# Nanobody substitutions against a bacterial carrier domain-containing protein

The target is a bacterial carrier domain-containing protein, possibly just one domain of it. Its site combines helix and loop residues, with leucines, isoleucines and a proline alongside serine, threonine and aspartates.

Target sequence: MPTVDRLRRYVLESFLFTTDESALDNDDSFLDKGIIDSTGILELVTFLEQEFGIQIADEELLPENLDSIDRLVNFIHRKQS

Starting nanobody: QVQLQESGGGLVQAGGSLRLSCTTSGFTSGFADVSWFRQAPGEEREFVGKITISDGSTRYADSVKGRFTISRDNAKNTFYLQMNSLKTEDTAVYYCAAFDADRFRLYWGQGTQVTVSS

Modelled complex:
């Protein structure tokens, strides 16, 4: 299953509580759309580490790495390369 | 640096009330929300409720809806958790947390113990 599909499924199910693919664009800002909050950041980091076998350092917790599906895909690929 | 400190915990009988405070220092305009979590011995940390800074809206876990209320002191960086109709299952260490959207970072307090006796 492609990285983008795994990430979209997680966000739609866990944060948007829907199966409607049109509810989330890959360039939607999680912060601006209110998709991620205090609960969400805890769950997102745990999910990324477990699902993709990566370790995320505190200094990597940045909007440029984490604030959309597209940013997450690029970040995961950088961590896995 | 952002610092959070909880206070107001203690021992209370079932059916009673407590008000917890979360006092913040170094708070920036980039905060999106302030939340309360709790953790009972041997259990995972559990979401209790949050207040969204931009509009003051609140959201609560189903287990506390109608009994707990989050509010903010307009003049100060203090957030409150009013806990009414307390039950023994509410016994836990209560934590406040603030999400800094500019830094994409969650800051935690050290926790305050709430013990509800039957």
């Amino acid at each position: 299953m492609p990285t983008v599909d795994r990430l979209r499924r997680y966000v739609l199910e866990s944060f948007l509580f829907t199966t409607d693919e049109s509810a989330l664009d890959n360039d939607d800002s999680f912060l601006d759309k209110g998709i991620i909050d205090s609960t969400g950041i805890l769950e997102l980091v745990t999910f990324l580490e477990q699902e993709f076998g990566i370790q995320i350092a505190d200094e990597e917790l940045l909007p440029e790495n984490l604030d959309s599906i597209d940013r997450l895909v690029n970040f995961i690929h950088r961590k896995q390369s | 640096q952002v610092q959070l400190q909880e206070s107001g915990g203690g021992l209370v009988q079932a059916g009673g009330s407590l008000r917890l405070s979360c006092t913040t220092s170094g708070f920036t305009s980039g905060f999106a929300d302030v939340s309360w979590f709790r953790q009972a011995p041997g259990e995972e940390r559990e979401f209790v409720g949050k207040i969204t800074i931009s509009d003051g809206s609140t959201r609560y876990a189903d287990s506390v809806k109608g009994r707990f209320t989050i509010s903010r002191d307009n003049a100060k960086n203090t957030f409150y958790l009013q806990m009414n109709s307390l039950k023994t299952e509410d016994t836990a260490v209560y934590y406040c947390a603030a999400f800094d959207a500019d830094r994409f970072r969650l800051y935690w307090g050290q926790g305050t113990q709430v013990t509800v006796s039957s």

Numbering runs sequentially along each chain, without an antibody scheme. All structures and binding effects here, however plausible, are computed rather than measured. Each trial modifies the reference, meaning the best design so far.

## Trial 1: Arg103→Glu

Problem. The starting binder has no reliable pose, so the contacts of its CDR3 Arg103 are unknown. What does reversing the charge do?

Solution. The variant scores above the start and becomes the reference. Glu103 makes no lasting target contact, so contacts leave the gain unexplained.

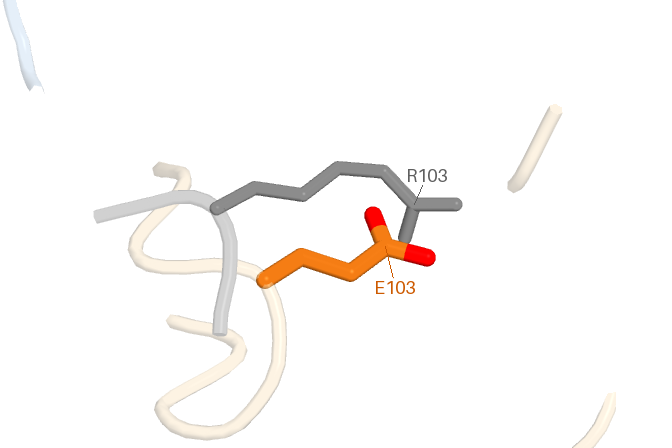
Arg103→Glu, old side chain gray and new orange; target residues, blue in close-ups, are too distant to appear. Throughout, dashed lines are the polar contacts of just the one model drawn; the text follows the consensus of the predictions, so the two can differ.

## Trial 2: Lys50→Ala

Problem. Binder Lys50, in CDR2, forms a salt bridge with target Asp37 and a hydrogen bond to Thr39. How does alanine fare?

Solution. Predicted affinity falls. No reliable pose emerges, probably because a methyl group can supply neither interaction.

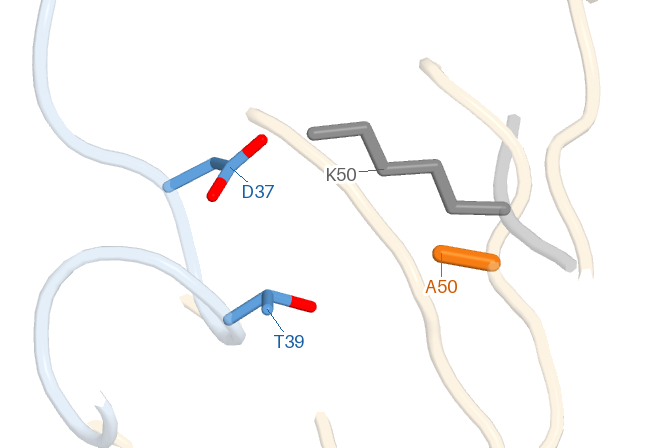
Lys50→Ala with target Asp37 and Thr39.

## Trial 3: Phe31→Leu and Phe104→Trp

Problem. Binder Phe31 (CDR1) has no consistent contact, while Phe104 (CDR3) rests against target Leu31, Ile36, Leu61, Leu62, Pro63 and Leu66. What happens when both change?

Solution. The pair ranks higher and is carried forward. Binder Leu31 still lacks a steady partner. Trp104 adds target Ile41 and Asp67 but leaves target Leu31, which binder Ala101 now meets. The larger ring may help, but this trial cannot separate the substitutions.

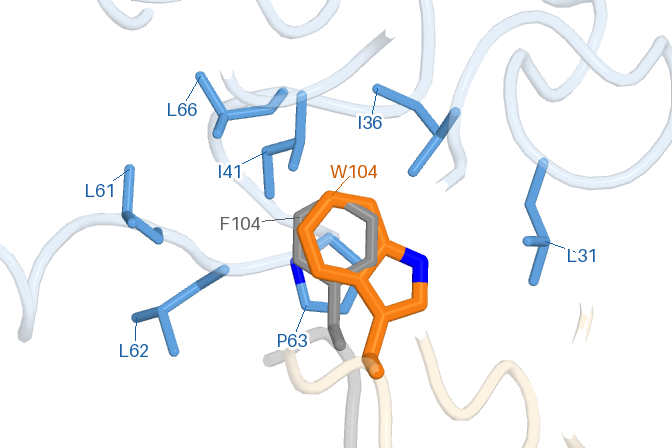
Phe104→Trp with target Leu31, Ile36, Ile41, Leu61, Leu62, Pro63 and Leu66.

## Trial 4: Leu106→Ile

Problem. Binder Leu106, in CDR3, lies against target Ser38 and Leu42. How does its isomer compare?

Solution. It scores far below the reference. The pose becomes uncertain; branching nearer the backbone may spoil the fit despite similar hydrophobicity.

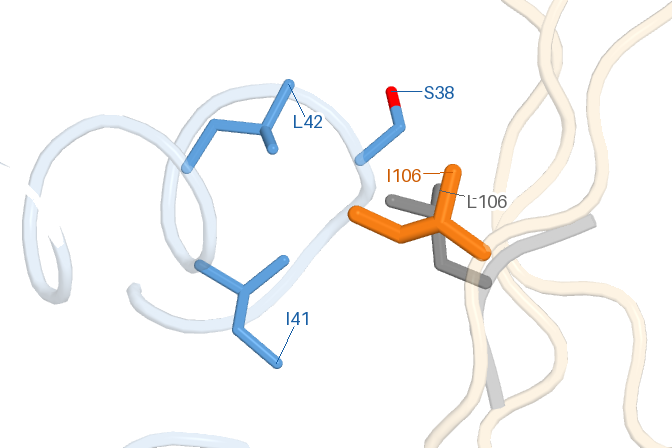
Leu106→Ile with target Ser38, Ile41 and Leu42.

## Trial 5: Trp104→Phe

Problem. Binder Trp104 covers target Ile36, Ile41, Leu61, Leu62, Pro63, Leu66 and Asp67. What does restoring phenylalanine alone do?

Solution. Predicted affinity falls sharply. Phe104 trades target Asp67 for Leu31. This points to tryptophan as the useful substitution in trial 3, probably because its double ring fills the hydrophobic patch better.

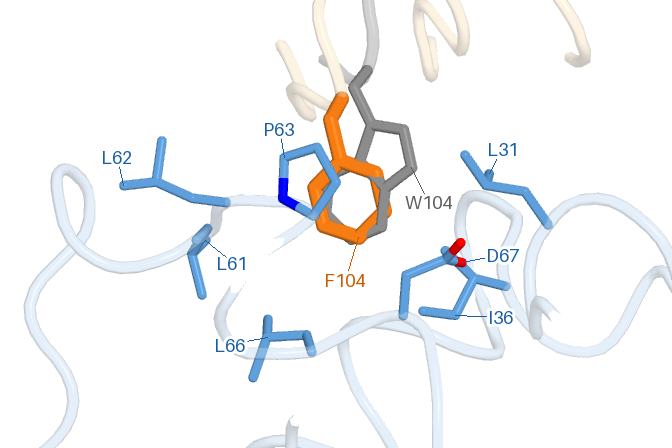
Trp104→Phe with target Leu31, Ile36, Leu61, Leu62, Pro63, Leu66 and Asp67.

## Trial 6: Ala101→Met

Problem. Binder Ala101, in CDR3, touches target Leu31. What comes of a longer side chain?

Solution. It comes out far behind in the prediction. Met101 keeps that contact, but binder Lys50 loses its hydrogen bond to target Thr39, suggesting that added bulk disturbs the interface elsewhere.

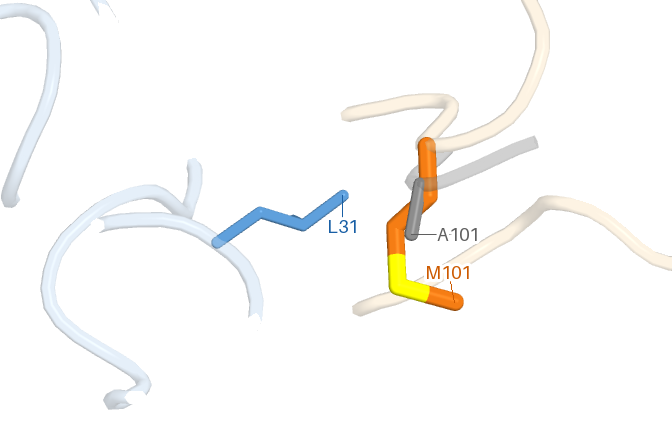
Ala101→Met with target Leu31.

## Trial 7: Asp33→Arg and Leu106→Ile

Problem. Binder Asp33 (CDR1) touches target Ser38 and the like-charged Asp37, hydrogen-bonding to Ser38's backbone and side chain. Binder Leu106 meets target Ser38 and Leu42. How does this pair fare?

Solution. It ranks far lower, with no dependable pose. Leu106→Ile was already very costly alone, so arginine's share is unclear.

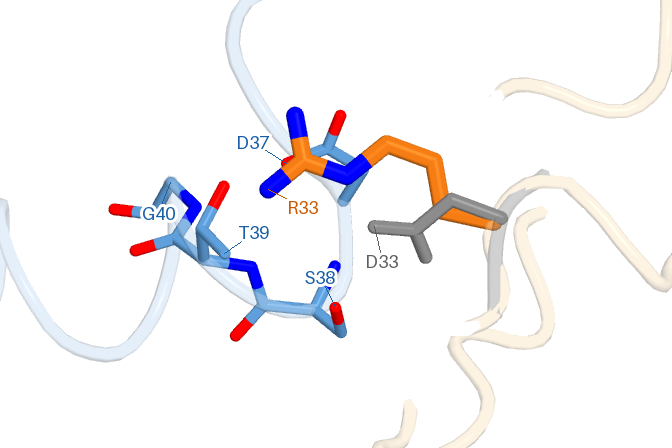
Asp33→Arg, overlaid on the earlier pose, with target Asp37, Ser38, Thr39 and Gly40.

## Trial 8: Lys50→Trp and Ala98→Leu

Problem. Binder Lys50 engages target Asp37 and Thr39, while binder Ala98 (CDR3) grazes target Ser38. What does enlarging both do?

Solution. The variant scores far below the reference, and the pose moves. Trp50 touches target Thr39 and hydrogen-bonds to Glu43, without the salt bridge; Leu98 has no steady contact. Binder Asp33 loses its bonds to target Ser38, while binder Phe47 and Arg59 reach target Thr46 and Glu43, respectively. Either substitution could drive the rearrangement.

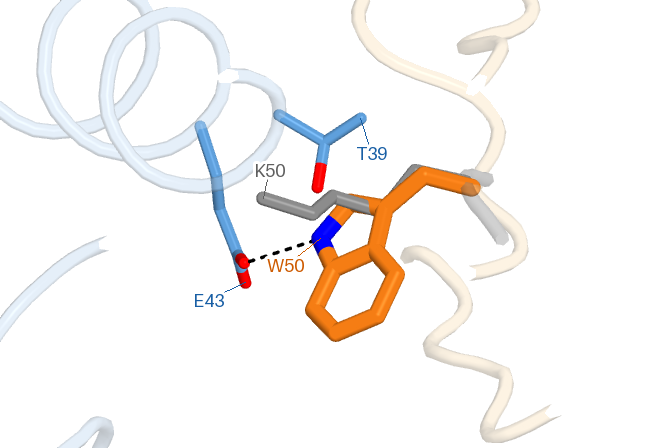
Lys50→Trp, the old binder overlaid on the new pose, with target Thr39 and Glu43.

## Trial 9: Asp33→Lys

Problem. Binder Asp33 bonds to target Ser38 beside the negative Asp37. How does a positive residue fare?

Solution. Predicted affinity falls steeply, and no clear pose remains. Losing the Ser38 hydrogen bonds may outweigh any charge attraction.

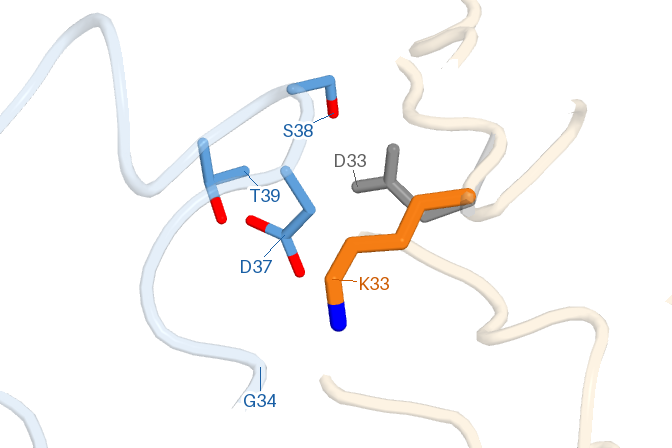
Asp33→Lys, overlaid on the earlier pose, with target Gly34, Asp37, Ser38 and Thr39.

## Trial 10: Trp104→Tyr

Problem. Binder Trp104 spans the target's hydrophobic patch and Asp67. What does a hydroxyl-bearing ring do?

Solution. Tyrosine ranks lower. It gains target Leu31 and a hydrogen bond to Asp67 but loses Ile41, Leu61 and Leu66. The bond apparently cannot repay the lost packing.

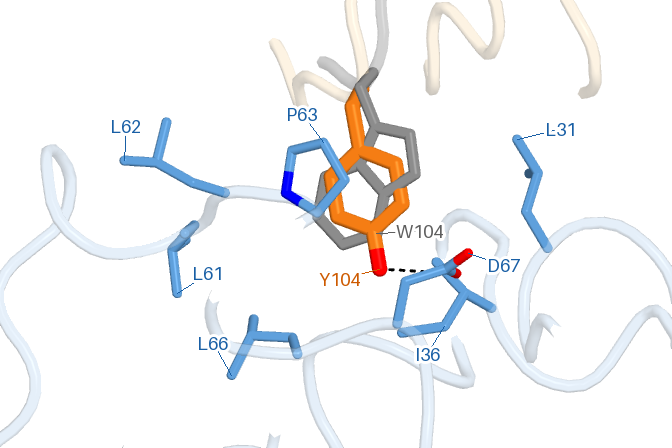
Trp104→Tyr with target Leu31, Ile36, Leu61, Leu62, Pro63, Leu66 and Asp67.

## Trial 11: Asp33→Gln

Problem. Binder Asp33 contacts target Asp37 and Ser38. How does a neutral, longer polar residue compare?

Solution. It comes out far behind in the prediction, without a settled pose. Its amide probably cannot reproduce the carboxylate's bonds to Ser38.

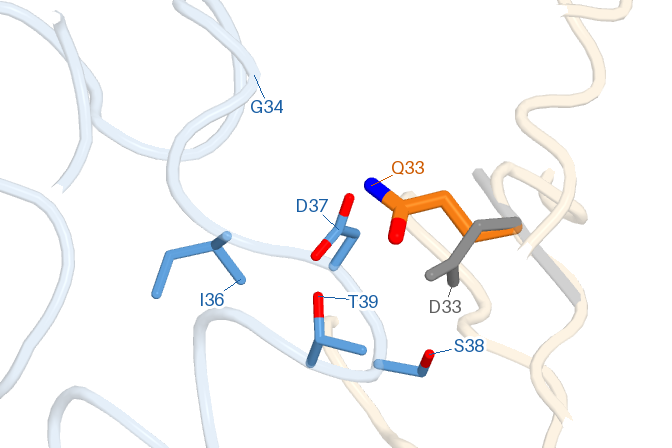
Asp33→Gln, overlaid on the earlier pose, with target Gly34, Ile36, Asp37, Ser38 and Thr39.

## Trial 12: Ala32→Ile

Problem. Binder Ala32, in CDR1, only brushes target Asp37. What does a larger, branched residue do?

Solution. Predicted affinity rises sharply, making this the reference. Ile32 sits against Asp37, plausibly filling space that alanine left empty. In this design, binder Trp104 also touches target Leu31 and hydrogen-bonds to Asp67.

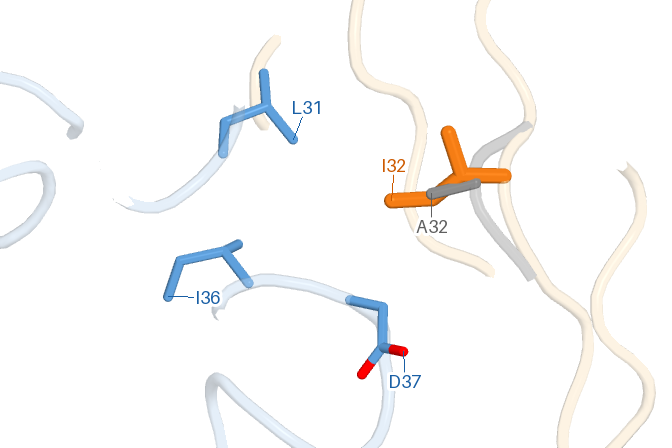
Ala32→Ile with target Leu31, Ile36 and Asp37.

## Trial 13: Asp33→Asn

Problem. Binder Asp33 still bonds to target Ser38 beside Asp37. What if it keeps its size but loses its charge?

Solution. The variant ranks far lower, and its pose is uncertain. Asparagine replaces an acceptor oxygen with a donor group, suggesting that the carboxylate itself matters.

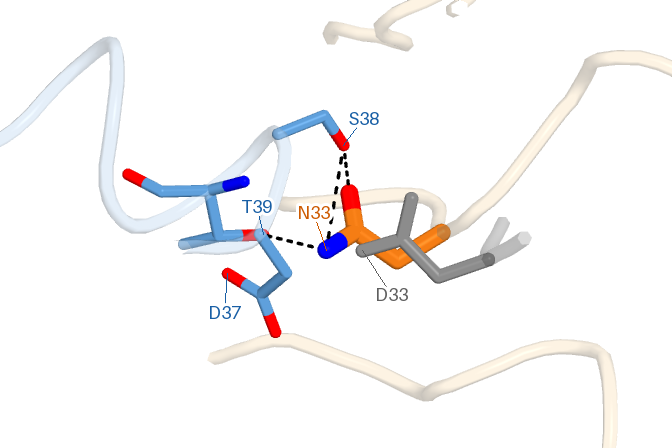
Asp33→Asn with target Asp37, Ser38 and Thr39.

## Trial 14: Lys50→Arg and Trp104→Phe

Problem. Binder Lys50 engages target Asp37 and Thr39; binder Trp104 covers the hydrophobic patch and bonds to target Asp67. How do two conservative substitutions fare?

Solution. They score far below the reference. Arg50 keeps the salt bridge and hydrogen bond but loses packing against Thr39. Phe104 loses Asp67, and binder Asp33 stops packing against target Asp37. Both substitutions may contribute.

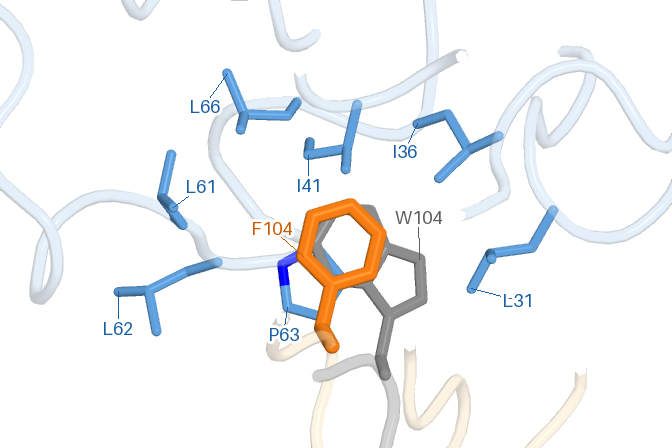
Trp104→Phe with target Leu31, Ile36, Ile41, Leu61, Leu62, Pro63 and Leu66.

## Trial 15: Asp33→Thr

Problem. Binder Asp33 hydrogen-bonds to target Ser38. What happens with a short, hydroxyl-bearing side chain?

Solution. Predicted affinity falls steeply, leaving no trustworthy pose. A lone hydroxyl seems a poor replacement for the carboxylate's paired oxygens.

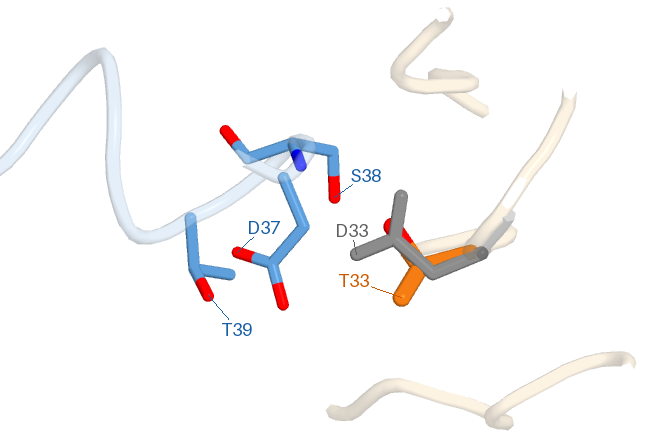
Asp33→Thr, overlaid on the earlier pose, with target Asp37, Ser38 and Thr39.

## Trial 16: Ile32→Pro

Problem. Binder Ile32 rests against target Asp37. How does proline compare?

Solution. It ranks far lower. Pro32 has no steady contact, and the pose shifts: binder Asp33 moves its packing from target Asp37 and Ser38 to Thr39, while binder Arg45 and Phe47 reach target Gln50 and Glu43, respectively. Proline's constrained backbone may reshape CDR1.

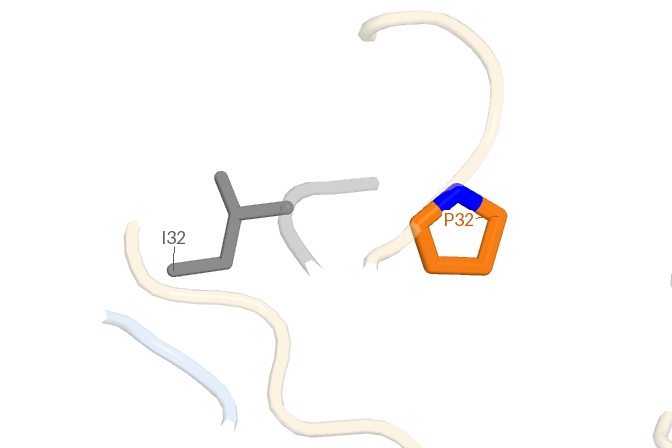
Ile32→Pro, the old binder overlaid on the new pose, with no target residue near enough to draw.

## Trial 17: Asp33→Gln

Problem. Binder Asp33 contacts target Asp37 and Ser38. How does glutamine fare now that binder Ile32 is its neighbor?

Solution. It again scores far below the reference, with no reliable pose. Better packing next door apparently cannot replace aspartate's hydrogen bonds.

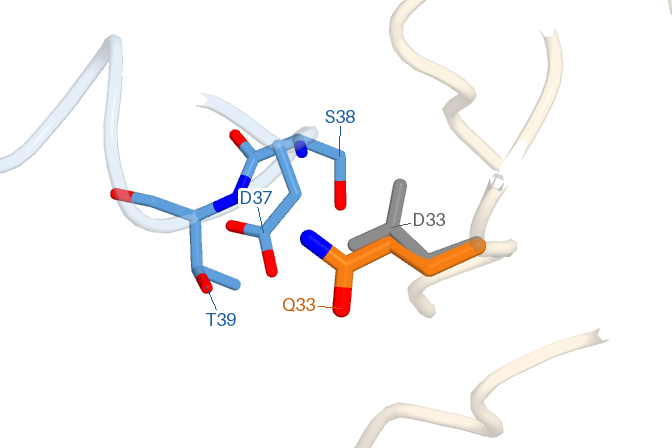
Asp33→Gln, overlaid on the earlier pose, with target Asp37, Ser38 and Thr39.

## Trial 18: Trp104→Phe

Problem. Binder Trp104 covers the hydrophobic patch and bonds to target Asp67. What does phenylalanine alone do with binder Ile32 present?

Solution. It comes out behind in the prediction. Phe104 loses target Leu31, Ile41 and the Asp67 hydrogen bond, consistent with a smaller ring fitting less fully. The larger drop in trial 14 suggests that Lys50→Arg carried its own cost.

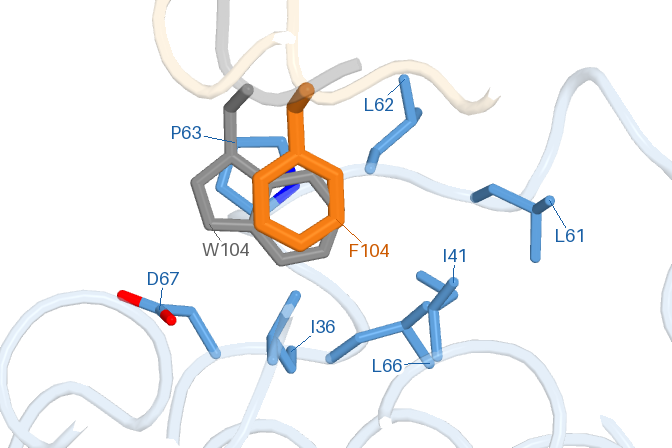
Trp104→Phe with target Ile36, Ile41, Leu61, Leu62, Pro63, Leu66 and Asp67.

## The final design: Phe31→Leu, Ala32→Ile, Arg103→Glu and Phe104→Trp

The best design is that of trial 12. It ranks far higher than the start and has a confidently predicted interface.

Final nanobody: QVQLQESGGGLVQAGGSLRLSCTTSGFTSGLIDVSWFRQAPGEEREFVGKITISDGSTRYADSVKGRFTISRDNAKNTFYLQMNSLKTEDTAVYYCAAFDADEWRLYWGQGTQVTVSS

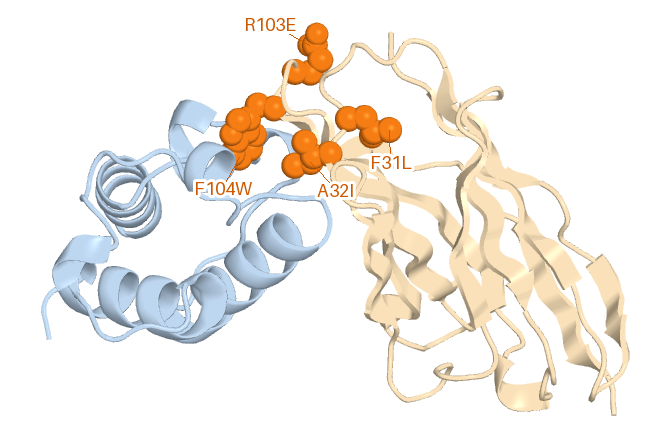
The final complex, target pale blue and binder pale orange, with side chains that differ from the start as orange spheres.

## What this target wants

Over the target's hydrophobic patch, the predictions favor a large aromatic residue, with tryptophan at binder position 104 ahead of phenylalanine and tyrosine. They also favor a small Ala101 against target Leu31, and Leu106 against target Ser38 and Leu42. Binder Phe37, Phe47, Phe99 and Trp108 add packing, and Ser35 and Arg59 add hydrogen bonds, though none was varied.

Along target Asp37, Ser38 and Thr39, the predictions favor binder Ile32 for packing, Asp33 for hydrogen bonds and Lys50 for a salt bridge. They prefer glutamate to arginine at binder position 103, for reasons the contacts do not reveal.

In the binder, they argue against proline at 32, losing lysine at 50, methionine at 101 and isoleucine at 106. They also disfavor every replacement tried for Asp33: a like-charge neighbor can be worth tolerating when a side chain makes well-placed hydrogen bonds.